# Fitting a minibinder to a YopX domain protein

How does a binder cover exposed hydrophobic side chains when acidic groups lie right beside them? The first favor burial, while the second need water or a polar partner. This site on the target, a YopX protein domain-containing protein, poses that problem to a 66-residue helical minibinder.

Target sequence: MYGWIITRDVLFEKGDHSEAETEKIGTMGGHNTTFSKEEILKGVAFQMYDDDMNLYYEGKIVGDYDGFEPLDDFGMPNAGCTSIWYNGKQL

Starting binder: QEYTDYQVYLIYKEYKRLREEGENGEDAARLAELKEIVQTPEFREGMAALERRMEEVGIPFRFRLN

Backbone model:
């Protein structure tokens, strides 16, 4: 069981929009709430980029994860992210 | 190396999913194909490479084929 949250949405950062993906939460099976938002925010930081190394999203992840879940669940299908980074290194 | 890290990840996820669901017969041929793939030296090398990458970035993940 894993949980991730988007903490920064660079694609919408300039627009002061209430509909940014900030605080979007994902888990195995979609809408599972096994982890609280507060718990996920204490997790390991990740960043997702496109092919040109443009930053699209930052977030946090907790639980039993393989590291690709934010990219597979959200970054790629939602915005076309192609890489996810942890601790300054690309997975 | 024959497989990229992301290809290894996707194949592994499908294999684990079908292991849990494959008794329905509908996906039995695909499960059999995946069972062959995960036993190949090429795929095993890919899994080892991805585990090393995961360790380098600080993710304590291990593949479990059984």
């Amino acid at each position: 069981m894993y949980g991730w949250i988007i903490t920064r949405d660079v694609l919408f950062e300039k627009g002061d929009h209430s509909e940014a993906e900030t605080e979007k939460i994902g888990t195995m099976g979609g809408h599972n709430t096994t982890f609280s938002k507060e718990e996920i925010l204490k997790g390991v930081a990740f960043q997702m980029y496109d092919d040109d190394m443009n930053l699209y999203y930052e977030g946090k992840i907790v639980g039993d994860y393989d590291g690709f879940e934010p990219l597979d669940d959200f970054g790629m299908p939602n915005a076309g992210c192609t890489s996810i980074w942890y601790n300054g290194k690309q997975l | 190396q024959e497989y990229t890290d992301y290809q290894v990840y996707l194949i592994y996820k499908e294999y684990k999913r079908l292991r849990e669901e494959g008794e329905n017969g509908e996906d039995a041929a695909r499960l059999a194909e995946l069972k062959e793939i995960v036993q190949t030296p090429e795929f095993r090398e890919g899994m080892a490479a991805l585990e090393r990458r995961m360790e380098e970035v600080g993710i304590p993940f291990r593949f479990r084929l059984n």

All structures and binding outcomes here are computed, and none has been tested by experiment. Each step edits the incumbent, the best design so far. Residues belong to the binder unless marked as the target's.

## R53->W

R53, in helix 3, rests against target L91. Is tryptophan here a predicted gain, a loss, or neutral for binding?

Neutral, so the starting design stays. W53 keeps target L91, reaches target K89 and hydrogen-bonds to the backbone of target Q90. However, L50 leaves target F68 and V57 leaves target L91, which may cancel the benefit.

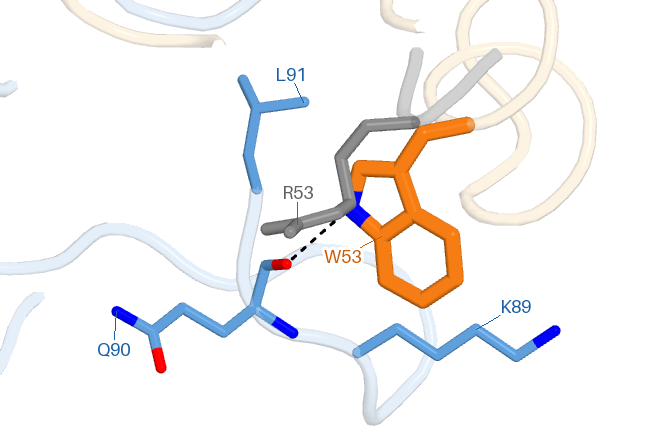
R53->W beside target K89, Q90 and L91, with the old side chain gray, the new one orange and target residues blue. The close-ups each come from a single predicted structure, whose polar contacts are dashed; the discussion ignores those that don't recur across predictions.

## K13->R

K13, in helix 1, forms a salt bridge with target D72. How is arginine predicted to fare against the incumbent?

It fares worse. R13 pairs with target D72 and D73, but M54 loses target F68. Extra charge pairing may not repay the lost hydrophobic packing.

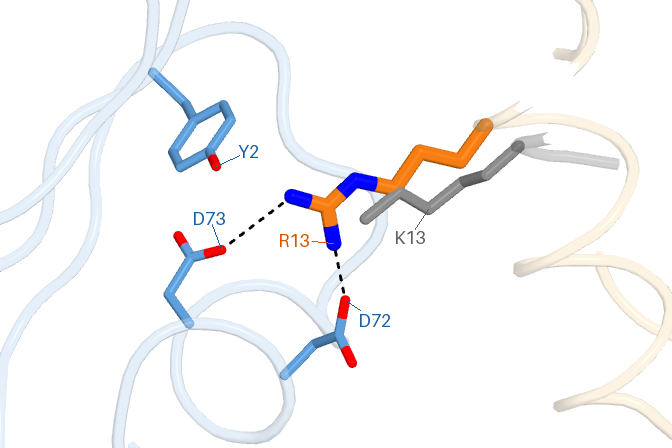
K13->R with target Y2, D72 and D73.

## L10->Y/R53->F/M54->I

L10, in helix 1, grazes target D72. In helix 3, R53 meets target L91, and M54 lies against target D66, F68 and L91. Would these edits give a firmer predicted hold?

No, a far weaker one. The variant has no reliable modeled placement, so its contacts cannot be read, and no single edit can be blamed.

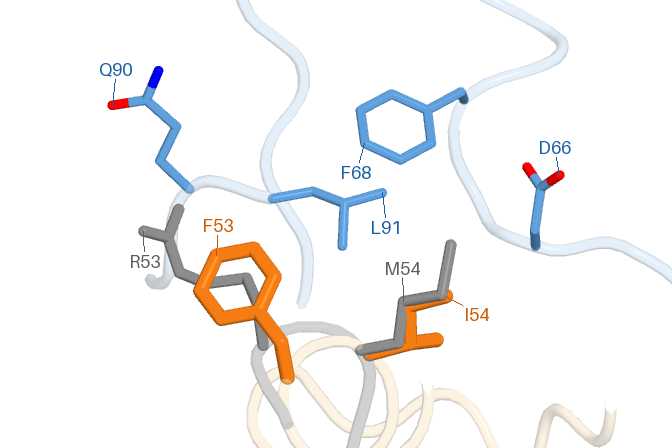
M54->I and R53->F with target D66, F68, Q90 and L91.

## Y9->W/E20->R

In helix 1, Y9 lies against target D66, F68 and D72 and hydrogen-bonds to the last, while E20 has no steady partner. Does the pair count as a gain, a loss, or neutral for predicted binding?

A loss. How the variant sits is uncertain, and either the larger ring or the charge reversal could be responsible.

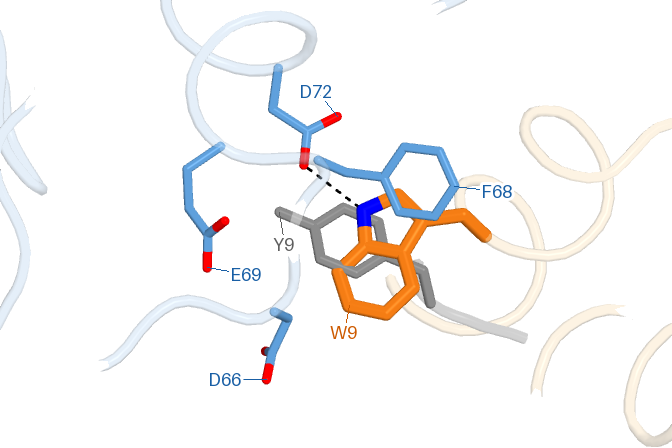
Y9->W with target D66, F68, E69 and D72.

## K35->E/V57->L

K35, in helix 2, makes no lasting target contact, while V57, in helix 3, nestles among target Y86, K89 and L91. How does this variant compare in the prediction?

It fares worse, with no dependable binding geometry. Leucine may fit the valine's niche poorly, but the charge change is not tested separately.

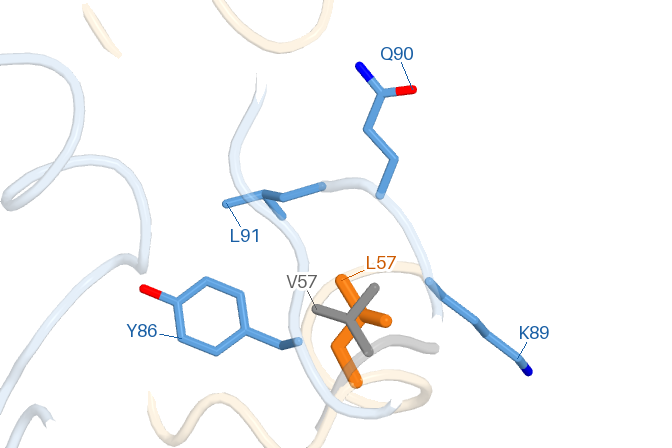
V57->L with target Y86, K89, Q90 and L91.

## Y6->K/E56->A

Y6, in helix 1, covers target F68 and M76 and hydrogen-bonds to target D72. E56, in helix 3, only brushes target K89. Would the edited binder be expected to hold more firmly?

No, much less firmly, and no trustworthy complex emerges. Lysine could pair with an acid but lacks tyrosine's flat packing face. That is a plausible cause, though E56->A may contribute.

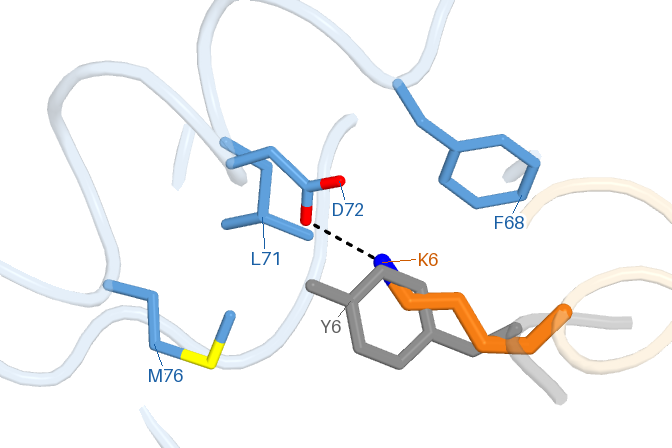
Y6->K with target F68, L71, D72 and M76.

## Y9->V

Y9 spans target D66, F68 and D72. Is shrinking it to valine a computed gain, a loss, or neutral?

Neutral, and the incumbent stays. V9 touches only target F68, K13 switches from target D72 to D66, and M54 loses target F68 and L91. The ring and hydrogen bond of Y9 appear dispensable in this setting.

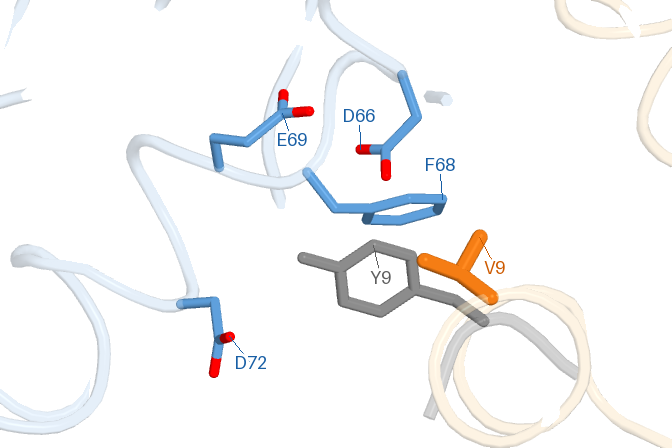
Y9->V with target D66, F68, E69 and D72.

## K13->R/M54->F/V57->M

K13 pairs with target D72, M54 contacts target D66, F68 and L91, and V57 meets target Y86, K89 and L91. How does enlarging all three fare in the model?

Far worse, with no credible placement. Crowding along helix 3 is possible, and K13->R is already unfavorable alone, but the shares cannot be separated.

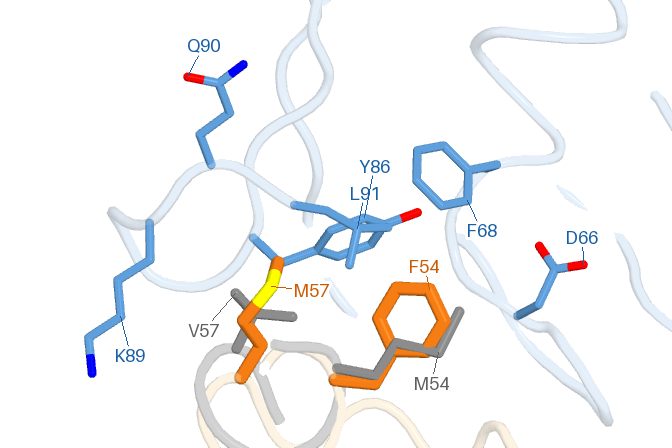
V57->M and M54->F, laid onto the earlier design's pose, near target D66, F68, Y86, K89 and L91.

## Y6->L/Y9->W

Both tyrosines touch target F68 and hydrogen-bond to target D72. With leucine and tryptophan in their places, would the predicted grip tighten?

No, it loosens greatly, and the bound arrangement is unresolved. Since the variant carrying Y6->K also falls far behind, suspicion rests on losing Y6, although neither step isolates it.

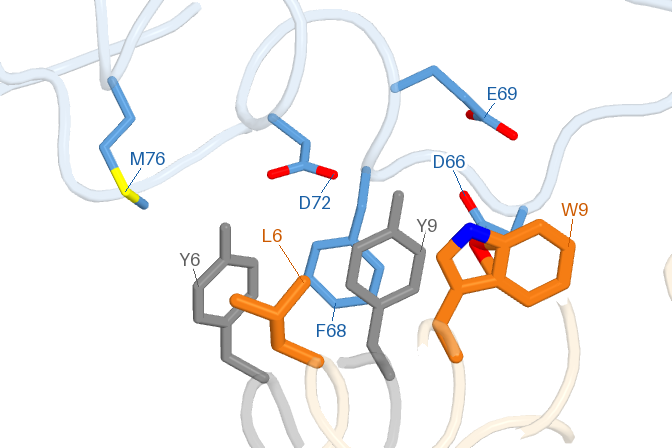
Y9->W and Y6->L with target D66, F68, E69, D72 and M76.

## D5->G/Y9->A/E56->D

D5, in helix 1, has no steady contact, Y9 spans target D66, F68 and D72, and E56 skims target K89. Is trimming all three a gain, a loss, or neutral for modeled binding?

A gain, and this variant becomes the incumbent. G5 grazes target F68, A9 sits against that ring, and D56 still skims target K89. K13 moves from target D72 to D66, while M54 loses target F68 and V57 loses target L91. The contacts do not explain the gain. Removing a negative charge near an acidic surface may help, but no edit earns sole credit.

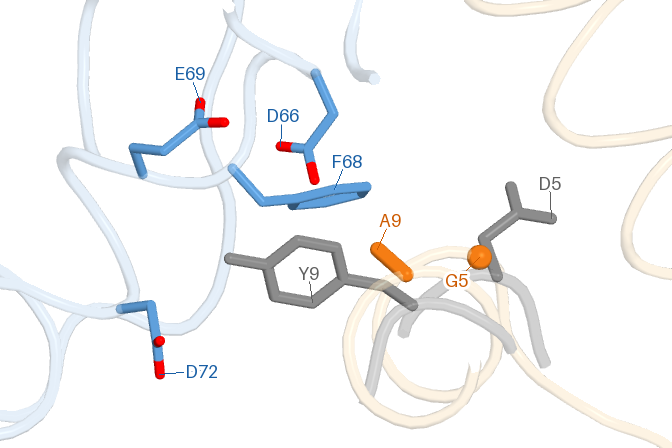
Y9->A and D5->G with target D66, F68, E69 and D72.

## Y6->L/R53->A/D56->E

Y6 now lies against target F68, D72 and M76, with its hydrogen bond intact. R53 meets target L91, and D56 brushes target K89. How is this variant expected to fare against the new incumbent?

It fares worse. L6 retains only target F68, A53 scarcely reaches target L91, and E56 remains marginal. K13 also loses its bridge to target D66. The shorter side chains at 6 and 53 probably leave the site less well covered.

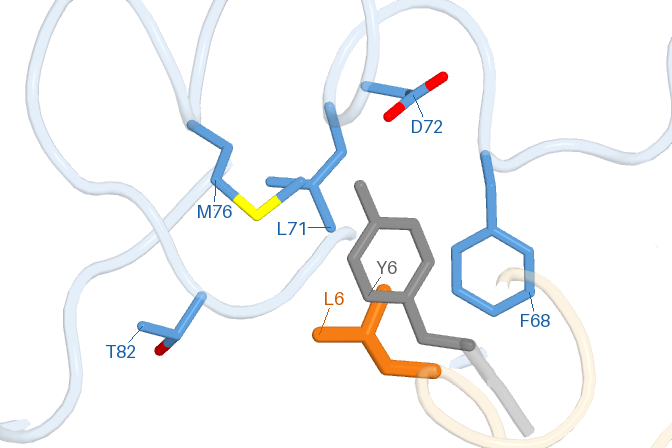
Y6->L with target F68, L71, D72, M76 and T82.

## K13->F/L50->A/R53->L

K13 bridges to target D66. In helix 3, L50 contacts target F68 and L91, and R53 also meets target L91. Would these replacements be predicted to bind more firmly?

No, far less firmly, and the model settles on no convincing placement. Giving up both a complementary charge and the bulk of L50 is a likely cost, though the individual effects are unknown.

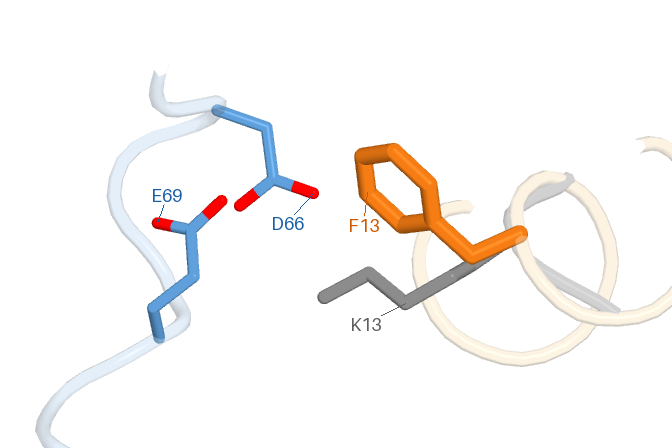
K13->F, laid onto the earlier design's pose, with target D66 and E69.

## F61->Y

F61, in the loop after helix 3, leans on target D66. Is adding a hydroxyl a predicted gain, a loss, or neutral?

A gain, and the edit is carried forward. Y61 contacts target Y65 as well as D66, and V57 regains target L91. Tyrosine may suit this polar edge because it keeps the ring while adding a tip that tolerates water.

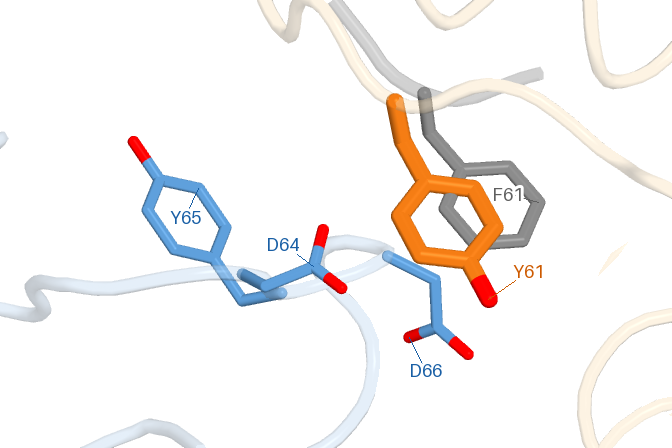
F61->Y with target D64, Y65 and D66.

## K16->F

K16, in helix 1, has no steady contact with the target. How does phenylalanine fare there in the prediction?

It fares worse. F16 finds no partner either, so contacts offer no explanation. The lysine may supply long-range attraction to the acidic site, or simply suit a position away from the interface better.

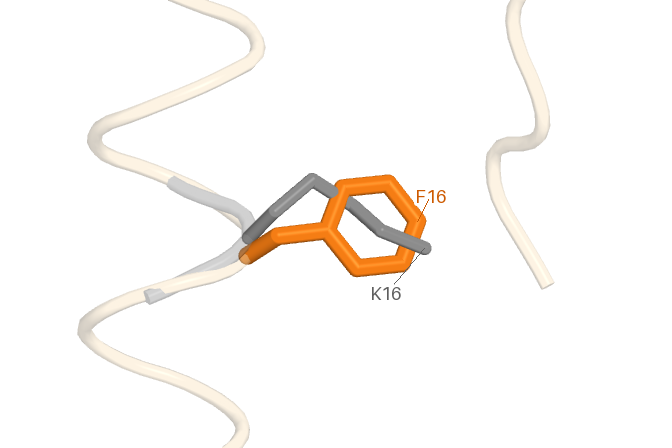
K16->F, with no target residue near enough to be drawn.

## A9->W/D56->E

A9 touches target F68, and D56 grazes target K89. Would tryptophan and a restored glutamate give a firmer modeled hold?

Yes, a firmer one, and both edits join the incumbent. W9 covers target D66 and F68 and hydrogen-bonds to target D72, and Y6 reaches target L71. K13 loses a bridge to target E69, and V57 loses target L91 and a backbone hydrogen bond to target N87.

Because E56 still only grazes target K89, W9 is the likelier contributor, though it is not isolated. The earlier, losing W9 variants carry D5 and F61 along with E20->R or Y6->L, so the value of tryptophan seems to depend on its company.

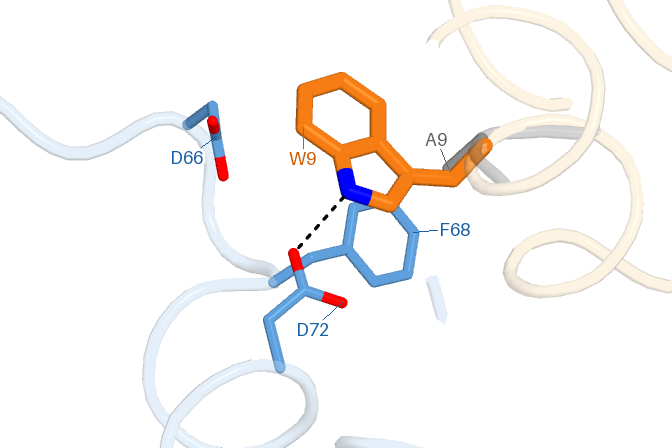
A9->W, with the old binder laid onto the new pose, beside target D66, F68 and D72.

## L10->R/E56->P/V57->I

L10 lightly touches target D72, E56 brushes target K89, and V57 sits against target Y86 and K89. Is this combination a gain, a loss, or neutral for computed binding?

A loss. R10 forms a salt bridge with target D72, P56 has no steady contact, and I57 trades target K89 for L91. M54 loses target D66. Proline lacks the backbone NH that a helix uses and may distort helix 3, although the other edits could also matter.

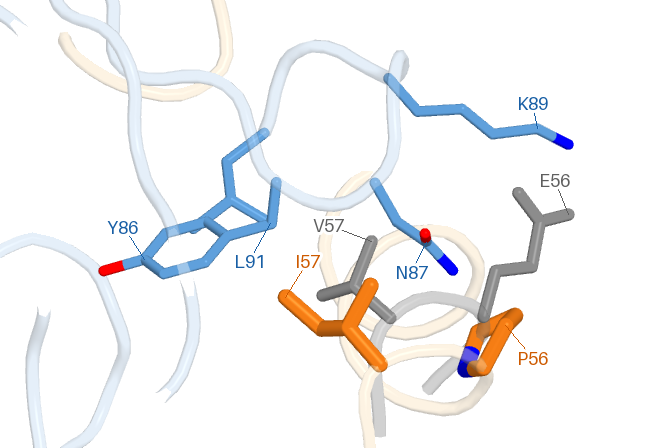
V57->I and E56->P with target Y86, N87, K89 and L91.

## G5->Y

G5 just reaches target F68 and L91. How is tyrosine predicted to fare in its place?

It fares worse. Y5 settles against target F68, W9 reaches target E69, and backbone hydrogen bonds link E56 to target K89 and V57 to target N87. Yet L50 loses target F68 and L91, and Y6 loses target L71. The new ring appears to displace more useful packing.

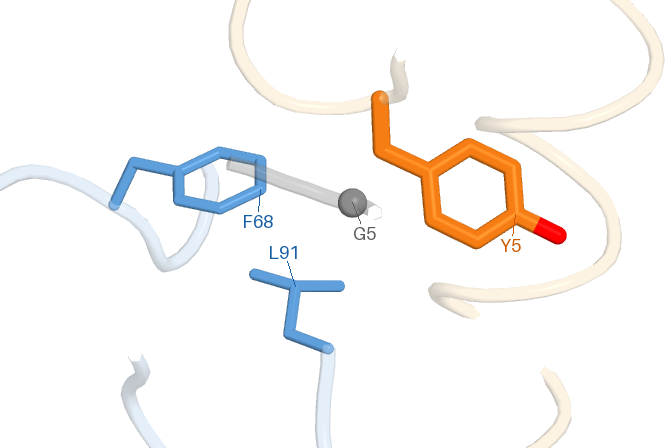
G5->Y with target F68 and L91.

## What the target asks of a binder

The best design overall comes from the A9->W/D56->E step. Its net edits are D5->G/Y9->W/F61->Y, and it is predicted to bind far better than the start, with a confidently modeled interface.

Final binder: QEYTGYQVWLIYKEYKRLREEGENGEDAARLAELKEIVQTPEFREGMAALERRMEEVGIPYRFRLN

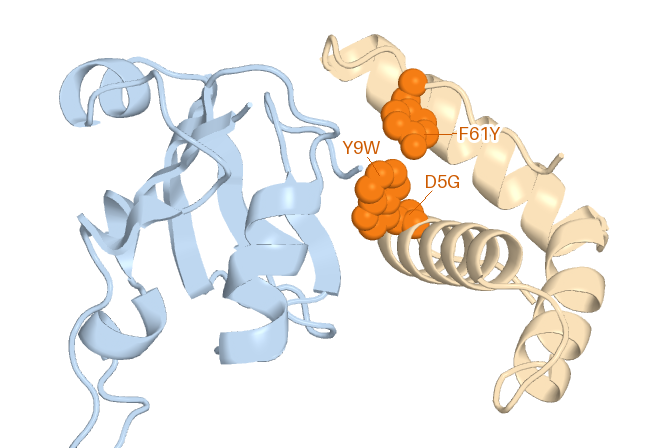
The final complex, with the target pale blue, the binder pale orange and side chains that differ from the start as orange spheres.

The predictions favor aromatic side chains on helix 1 that can cover target F68 while hydrogen-bonding to target D72. Y6 does both and also reaches target L71, M76 and T82; every variant replacing it falls behind, though always with other edits. Position 9 is more tolerant, accepting small residues, with tryptophan in the best design. Nearby, they favor glycine at 5, lysine at 13, which ends up paired with target D72, and lysine over phenylalanine at 16.

On helix 3, they favor keeping the original side chains: L50 on target F68 and L91, M54 on target D66, and V57 on target Y86 and K89. R53 meets target L91 and the backbone of target Q90, although tryptophan does about as well in the starting design. In the loop, I59 covers target Y65 and D66, and tyrosine is preferred at 61, where the final model retains only its contact with target D66.

The predictions argue against a bulky ring at 5 and arginine at 13 and, less directly, against enlarging residues 54 and 57 or putting proline in helix 3. Above all, they suggest weighing each new contact against the packing it disturbs.